# Swapping side chains on a minibinder against a Eubacteriales recombinase family protein

The target is a recombinase family protein from Eubacteriales, possibly a single domain of it.

Target sequence: MSKKKQKVVCYMRVATREQLNDREQELRQFAKKHDYEITDFVIEQRSGLAAYSETLNGLLQNQSVRNILMPNISGLSRNISVLQGILRTAEKNNKNIISTDGSCESYPIY

Starting minibinder: HFSEKEKELFVEMIHLLQVHFYSNDIKDQIDALDKMKEIGEQSPKLQKILQEVFAEMEAADDPKKTKRRILKRLIKEAKQLNQ

Computed backbone of the complex, before any changes:
Amino acid sequence: MSKKKQKVVCYMRVATREQLNDREQELRQFAKKHDYEITDFVIEQRSGLAAYSETLNGLLQNQSVRNILMPNISGLSRNISVLQGILRTAEKNNKNIISTDGSCESYPIY
Amino acid sequence: HFSEKEKELFVEMIHLLQVHFYSNDIKDQIDALDKMKEIGEQSPKLQKILQEVFAEMEAADDPKKTKRRILKRLIKEAKQLNQ
């Protein structure tokens, strides 16, 4: 008797198209390892873009999206206030943001 | 260059970055960002360091490696400041 998989929407932002396949493979491998069902892949190519993303904000406000899987949270914006706004919107809308970049790894405390 | 208060804030900034980088709880990540912003308001030097850190993260090709490099660099600097 199988259990229902958690559904995730993948979001990634790449600086160059050369990294697209590697990033996509990282997300697919992570989803397979954690038994997630990928329902959509949202890819944004940033080339000199401002810190704000209408695409990501749209996912954060989409009531059909609960879990968002991405490679990196801390790099979503260099502007701390914009990054705070992104994360506060996710919290407000009860979104679960999951990153593959070692969020569960411990780092020795100095 | 750094006052004794700023040296304490530097160490606190490193701990907050570790929380922000590695916590699975979005509330902890937001709280850490809020506290780091408060540190930047108390010290223009630390504000500039934080701005550079998040610019590095935005530009990172390998976020996992970049996080480790940043923390290693900042921890080394904190050790030198508190000697």

Every structure and binding outcome here comes from computation, and none has been measured.

## Step 1: isoleucine in place of Lys37

Q: The binder's Lys37, in helix 2, hydrogen-bonds to the target's Ser81. Would the isoleucine variant bind less well than the starting design, our first reference?

A: No, it is predicted to bind better, and it becomes the reference. Ile37 packs against the target's Ile80, although the binder's Leu71 and Lys79 lose their contacts. A nonpolar neighbor probably suits Ile80 better than a flexible, charged one.

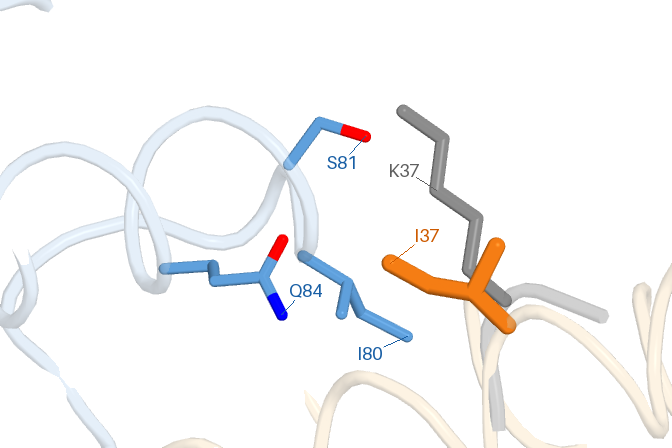
Isoleucine in place of Lys37 near the target's Ile80, Ser81 and Gln84, with the old side chain gray, the new one orange and target residues blue. Here and below, any dashes link polar atoms that lie close in one sampled model; the text follows the consensus of the predictions, so the two can differ.

## Step 2: threonine in place of Tyr22, valine in place of Leu50

Q: The binder's Tyr22 (helix 1) rests against the target's Glu105, and its Leu50 (helix 3) grazes the target's Ile80. Do these swaps make a better binder?

A: No, a far worse one in the prediction, so the reference stays. No reliable bound arrangement emerges. Both new residues are smaller and branch near the backbone, which can strain a helix, but their effects cannot be separated here.

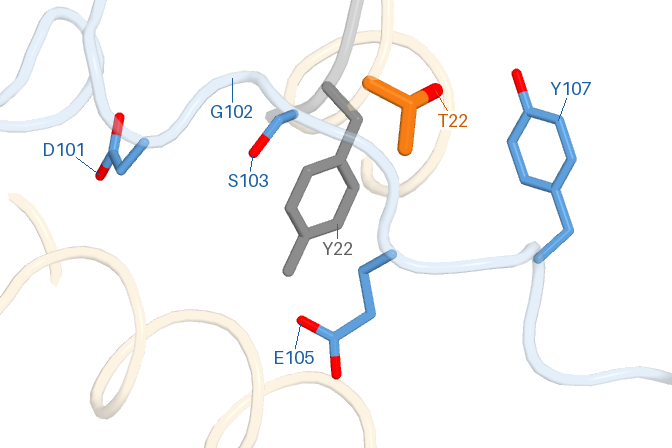
Threonine in place of Tyr22, overlaid on the reference pose near the target's Glu105 and Tyr107.

## Step 3: phenylalanines in place of His15 and His20

Q: In the binder's helix 1, His15 has no lasting target contact, while His20 hydrogen-bonds to the target's Ser74. How do these swaps look for binding?

A: Promising: predicted binding improves, and both are carried forward. Phe20 lies against the target's Leu83, while Phe15 makes no consistent contact. Covering a nonpolar residue plausibly outweighs the lost hydrogen bond, though neither swap is tested alone.

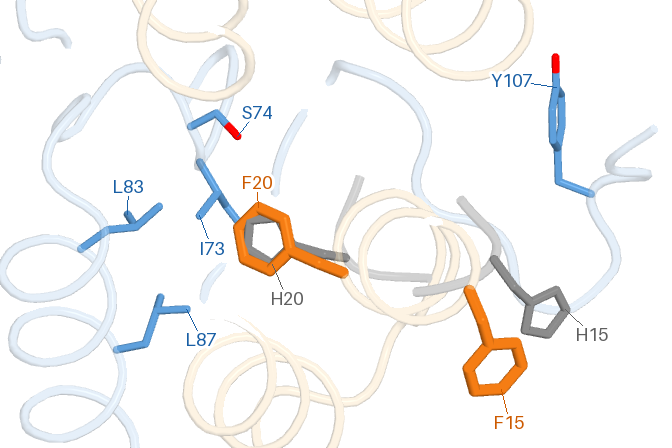
Phenylalanines in place of His20 and His15, with the target's Ser74, Leu83 and Tyr107.

## Step 4: threonine in place of Ile26, methionine in place of Ile37

Q: In the binder's helix 2, Ile26 packs against the target's Leu87 and Glu91, and Ile37 against its Ile80. What do these swaps do to affinity?

A: Predicted affinity falls sharply, and the reference stands. Thr26 keeps Leu87 but loses Glu91, while Met37 still reaches Ile80. A smaller, polar threonine may cover this greasy patch poorly, and the more flexible methionine may share the blame.

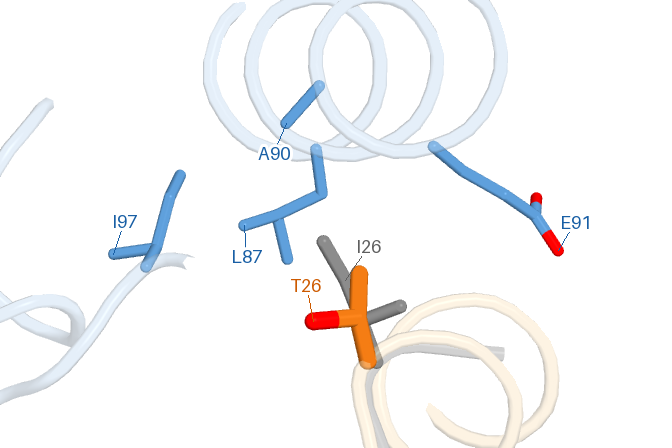
Threonine in place of Ile26, beside the target's Leu87, Ala90 and Glu91.

## Step 5: lysine in place of Gln18, tyrosine in place of Glu58

Q: The binder's Gln18 (helix 1) brushes the target's Ile109. Its Glu58 (helix 3) forms salt bridges with the target's Arg13 and Arg78 and packs against Gly48, Gly75, Ser77 and Arg78. Would this variant bind less well than the reference?

A: No, it is predicted to bind about as well, and is not kept. Lys18 also just brushes Ile109. Tyr58 hydrogen-bonds to Arg13 and packs against Arg13, Gly75, Ser77 and Arg78. An aromatic ring among arginines may make up for the lost charge pairing.

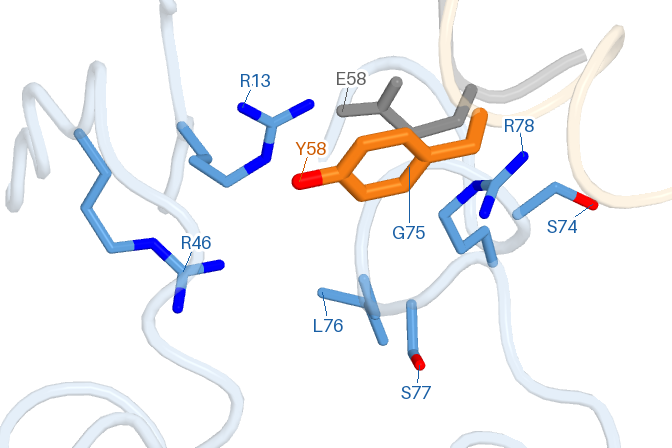
Tyrosine in place of Glu58, among the target's Arg13, Gly75, Ser77 and Arg78.

## Step 6: phenylalanine in place of Gln18, serine in place of Tyr22, glutamine in place of Asp34, tryptophan in place of Lys64

Q: The binder's Gln18 and Tyr22 lightly touch the target's Ile109 and Ser103 to Glu105, respectively. Its Asp34 (helix 2) bonds to the target's Gln84 and Arg88, and its Lys64 (helix 4) rests on the target's Asp101. Do these swaps make a better binder?

A: No, a much worse one by prediction, and they are dropped. The model cannot place the binder with confidence. Removing charges that complement Arg88 and Asp101 could matter, but no single cause can be identified.

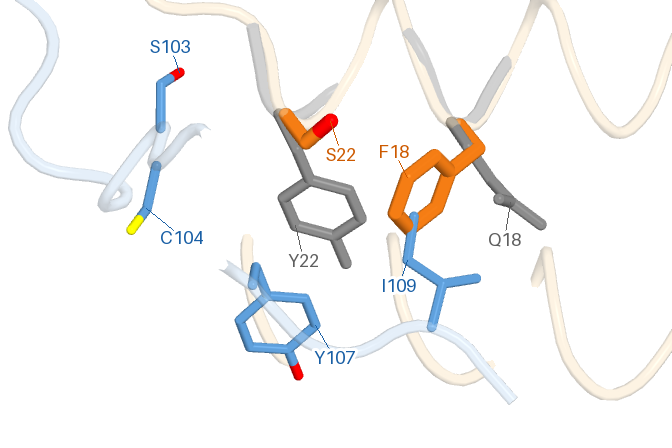
Phenylalanine in place of Gln18 and serine in place of Tyr22, overlaid on the reference pose near the target's Ser103, Cys104 and Ile109.

## Step 7: tyrosine in place of Met57, arginine in place of Glu58

Q: In the binder's helix 3, Met57 packs against the target's Ser74 and hydrogen-bonds through its backbone to Asn72. The binder's Glu58 pairs with the target's Arg13 and Arg78. How do these swaps look for binding?

A: Poor; predicted binding deteriorates greatly, and the reference stays. The docking becomes uncertain. Since neutral tyrosine is tolerated at 58, repulsion between arginines is a likelier cause than the lost salt bridges alone. The bulky Tyr57 may also contribute.

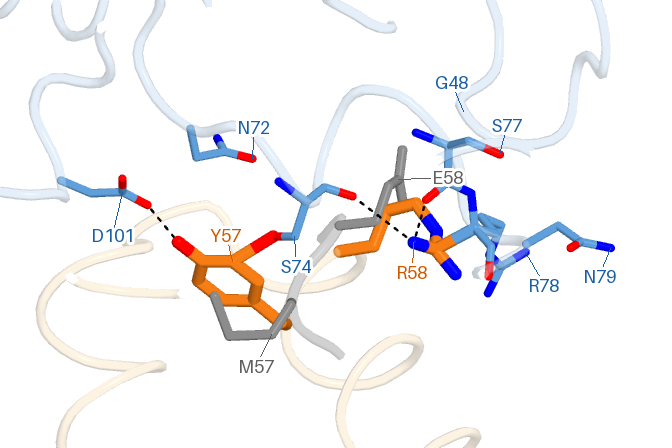
Arginine in place of Glu58 and tyrosine in place of Met57, with the target's Asn72, Ser74 and Arg78.

## Step 8: proline in place of Lys67

Q: The binder's Lys67, in helix 4, forms a salt bridge with the target's Asp101. How does proline affect affinity?

A: Computed affinity decreases, so lysine stays. Pro67 makes no lasting contact, and the binder's Glu58 loses its bridge to the target's Arg78. Losing the charge opposite Asp101 probably hurts, and proline may also distort the helix.

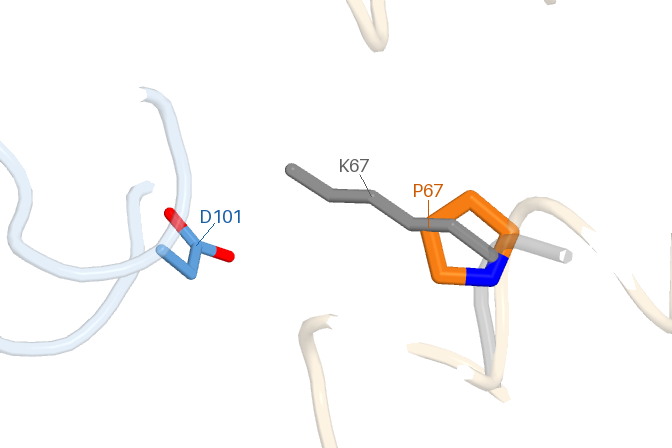
Proline in place of Lys67, opposite the target's Asp101.

## Step 9: tyrosine in place of Phe15, lysine in place of Gln29, glutamate in place of Asp34, lysine in place of Ala78

Q: The binder's Phe15 and Ala78 (helix 4) have no regular target contacts. Its Gln29 (helix 2) skims the target's Ile73 and Leu87, and its Asp34 bonds to the target's Gln84 and Arg88. Would this variant bind less well than the reference?

A: No, it is predicted to bind better, and it becomes the reference. Tyr15 packs against the target's Ile109, Lys29 against Ile73, and Lys78 grazes Tyr110. Glu34 keeps the Arg88 salt bridge but loses the Gln84 hydrogen bond. The binder's Lys64 also gains a bridge to the target's Glu105. Longer side chains may widen the interface, but the credit cannot be divided.

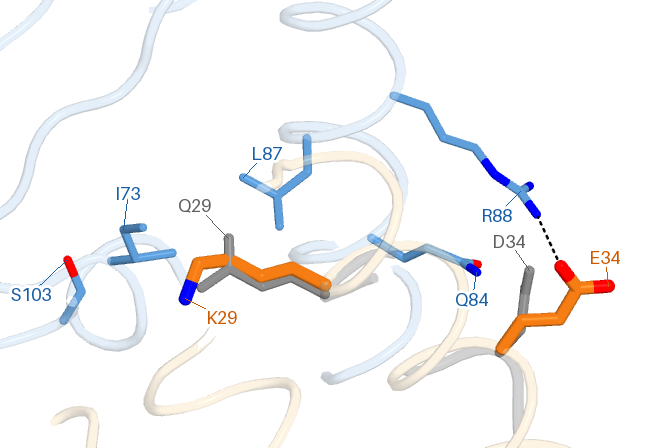
Glutamate in place of Asp34 and lysine in place of Gln29, with the target's Ile73, Gln84 and Arg88.

## Step 10: leucine in place of Lys67

Q: The binder's Lys67 still pairs with the target's Asp101. Does leucine make a better binder?

A: No, a worse one in the model, and it is set aside. Leu67 finds no steady partner, and the binder's Met57 loses the target's Asn72 and Ser74. Leucine suits helices, so the lost salt bridge is the simplest explanation covering both this swap and proline.

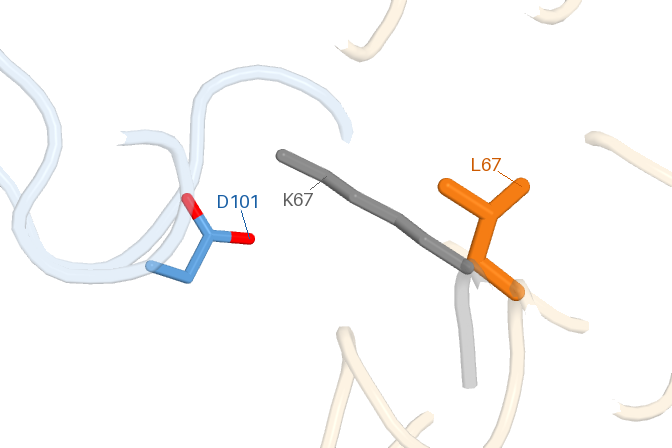
Leucine in place of Lys67, opposite the target's Asp101.

## Step 11: methionine in place of Leu71

Q: The binder's Leu71, in helix 4, packs against the target's Tyr107. How does methionine look for binding?

A: Unremarkable, with predicted binding essentially unchanged, and leucine stays. Met71 does not hold on to Tyr107, which suggests that this contact contributes little.

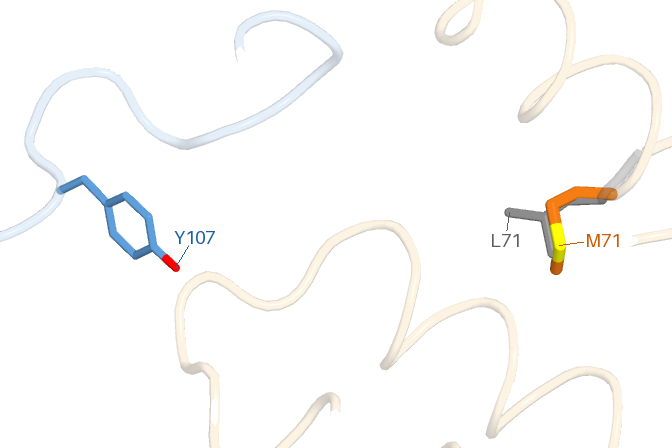
Methionine in place of Leu71, near the target's Tyr107.

## Step 12: methionine in place of Asn24, leucine in place of Ala60

Q: Both sit in binder loops. Asn24 hydrogen-bonds to the target's Ser103 and packs against Cys104, while Ala60 just reaches the target's Arg23. What happens to affinity?

A: Predicted affinity decreases, and the reference stands. Met24 keeps only Cys104. Leu60 packs against the target's Gln19 and makes a backbone hydrogen bond to Arg23. The Ser103 bond also vanishes harmlessly in step 11, so its loss is a weak explanation. The loops may accommodate larger nonpolar residues poorly.

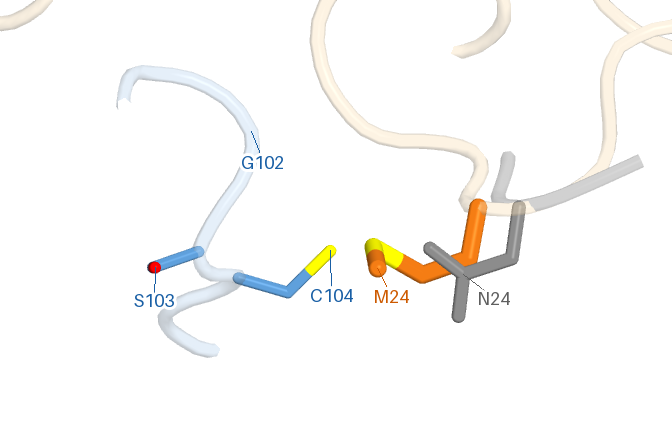
Methionine in place of Asn24, beside the target's Ser103 and Cys104.

## Step 13: phenylalanine in place of Ile30, glutamate in place of Phe54, asparagine in place of Lys64, arginine in place of Lys67

Q: The binder's Ile30 (helix 2) meets the target's Gln84, Leu87, Arg88 and Glu91, and its Phe54 (helix 3) covers the target's Arg78, Ile80 and Leu83. Its Lys64 and Lys67 pair with the target's Glu105 and Asp101, respectively. Would this variant bind less well than the reference?

A: Yes, far less well by prediction, and it is discarded. No trustworthy complex emerges. A charge against Ile80 and Leu83 is a plausible cause, as is crowding by Phe30, but neither is isolated.

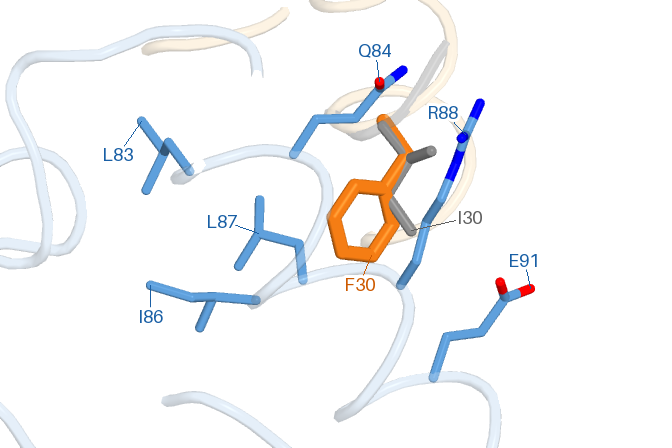
Phenylalanine in place of Ile30, overlaid on the reference pose near the target's Gln84, Leu87 and Arg88.

## Step 14: valine in place of Lys29, glutamate in place of Ile37

Q: The binder's Lys29 lies against the target's Ile73, and its Ile37 against the target's Ile80 and Ser81. Do these swaps make a better binder?

A: No, the prediction is a worse one, and the reference stays. Val29 only skims the target's Leu87. Glu37 hydrogen-bonds to Ser81, as the original lysine does, and leaves Ile80. This fits a preference for nonpolar packing at 37, though the shorter Val29 may cost something too.

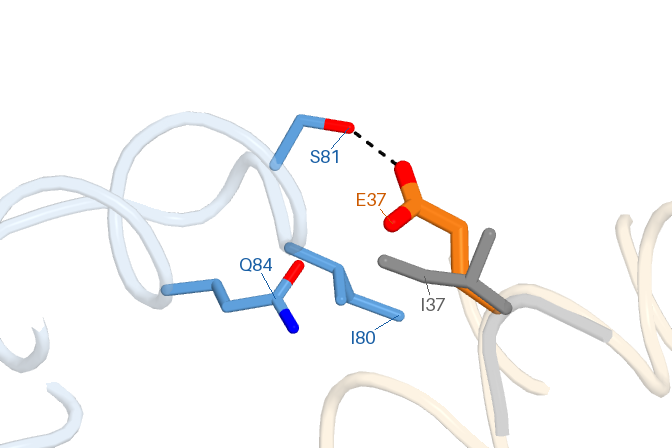
Glutamate in place of Ile37, beside the target's Ile80, Ser81 and Gln84.

## Step 15: alanine in place of Leu16, lysine in place of Gln42, asparagine in place of Asp62, leucine in place of Ile75

Q: The binder's Leu16 (helix 1), Gln42 (helix 2) and Asp62 (a loop) make no consistent target contacts, and its Ile75 (helix 4) grazes the target's Tyr107. How do these swaps look for binding?

A: Unremarkable: modelled binding is about the same, and none is kept. Leu75 brushes the target's Pro108 and Tyr110, and the others still lack partners. These positions are probably too peripheral to matter much.

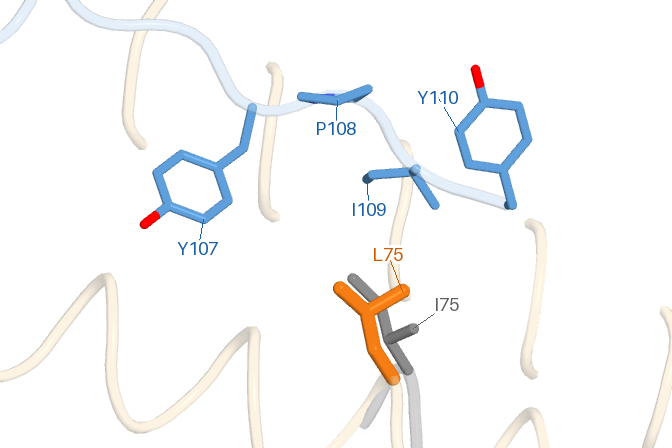
Leucine in place of Ile75, near the target's Tyr107, Pro108 and Tyr110.

## Step 16: leucine in place of Gln18

Q: The binder's Gln18 now packs against the target's Tyr107 and Ile109. How does leucine affect affinity?

A: It has no discernible effect on predicted affinity, and glutamine stays. Leu18 holds neither contact, and the binder's Arg68 loses its bridge to the target's Glu105. This edge of the interface appears forgiving.

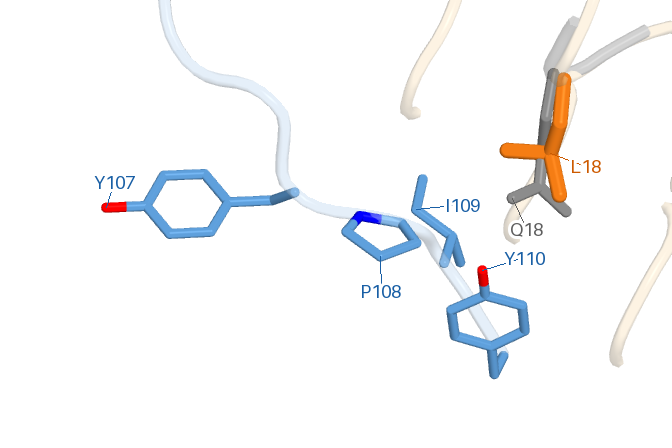
Leucine in place of Gln18, near the target's Tyr107 and Ile109.

## Step 17: phenylalanine in place of Tyr15, threonine in place of Tyr22

Q: The binder's Tyr15 and Tyr22 rest on the target's Ile109 and Tyr107, respectively. Would this variant bind less well than the reference?

A: No, it is expected to bind about as well, and the reference stays. Phe15 keeps Ile109, so the hydroxyl seems dispensable. Thr22 settles against the target's Ser103 and Cys104. Its tolerance here points to Val50, or the combination, as the trouble in step 2, although the surrounding sequence differs.

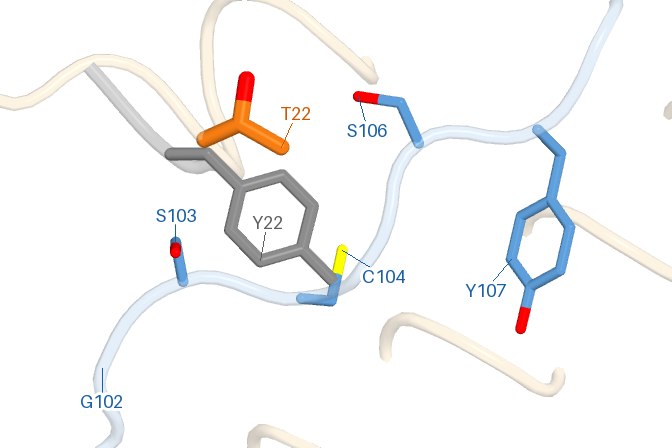
Threonine in place of Tyr22, near the target's Ser103, Cys104 and Tyr107.

## The resulting design

The best design overall comes from step 9 and is predicted to bind far better than the start, with a confidently modelled interface. It carries tyrosine in place of His15, phenylalanine in place of His20, lysine in place of Gln29, glutamate in place of Asp34, isoleucine in place of Lys37 and lysine in place of Ala78.

Final sequence: HFSEKEKELFVEMIYLLQVFFYSNDIKDKIDALEKMIEIGEQSPKLQKILQEVFAEMEAADDPKKTKRRILKRLIKEKKQLNQ

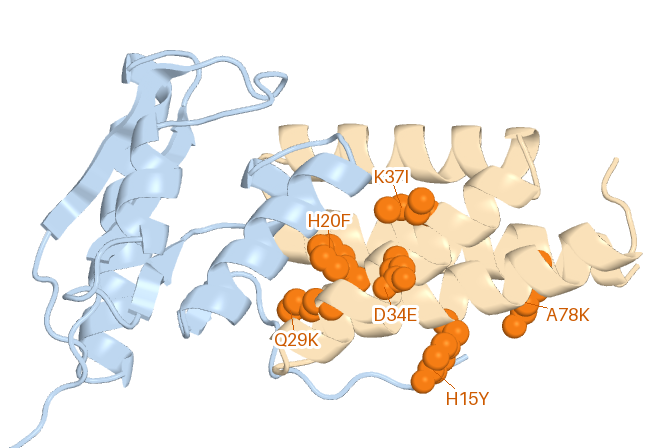
The whole final complex, with the target pale blue, the binder pale orange and side chains that differ from the start as orange spheres.

## What this target wants

The predictions favor nonpolar cover over the target's Ile80, Leu83 and Leu87, supplied by the binder's Phe20, Ile26, Ile30, Leu33, Ile37 and Phe54. Of these, only Ile37 is supported by a swap made alone.

Around that patch, they favor complementary charges, most clearly the binder's Lys67 opposite the target's Asp101. The best design also sets acidic residues at binder position 34, facing the target's Arg88, and at 58, facing its Arg13 and Arg78, where tyrosine is tolerated too. Binder positions 15, 18, 22, 71 and 75, along the target's C-terminal tail, allow some variation.

The predictions argue against removing the positive charge at binder position 67. More tentatively, because the swaps come in groups, they disfavor a positive charge at 58, polar or charged residues at 26, 37 and 54, and larger nonpolar residues at loop positions 24 and 60.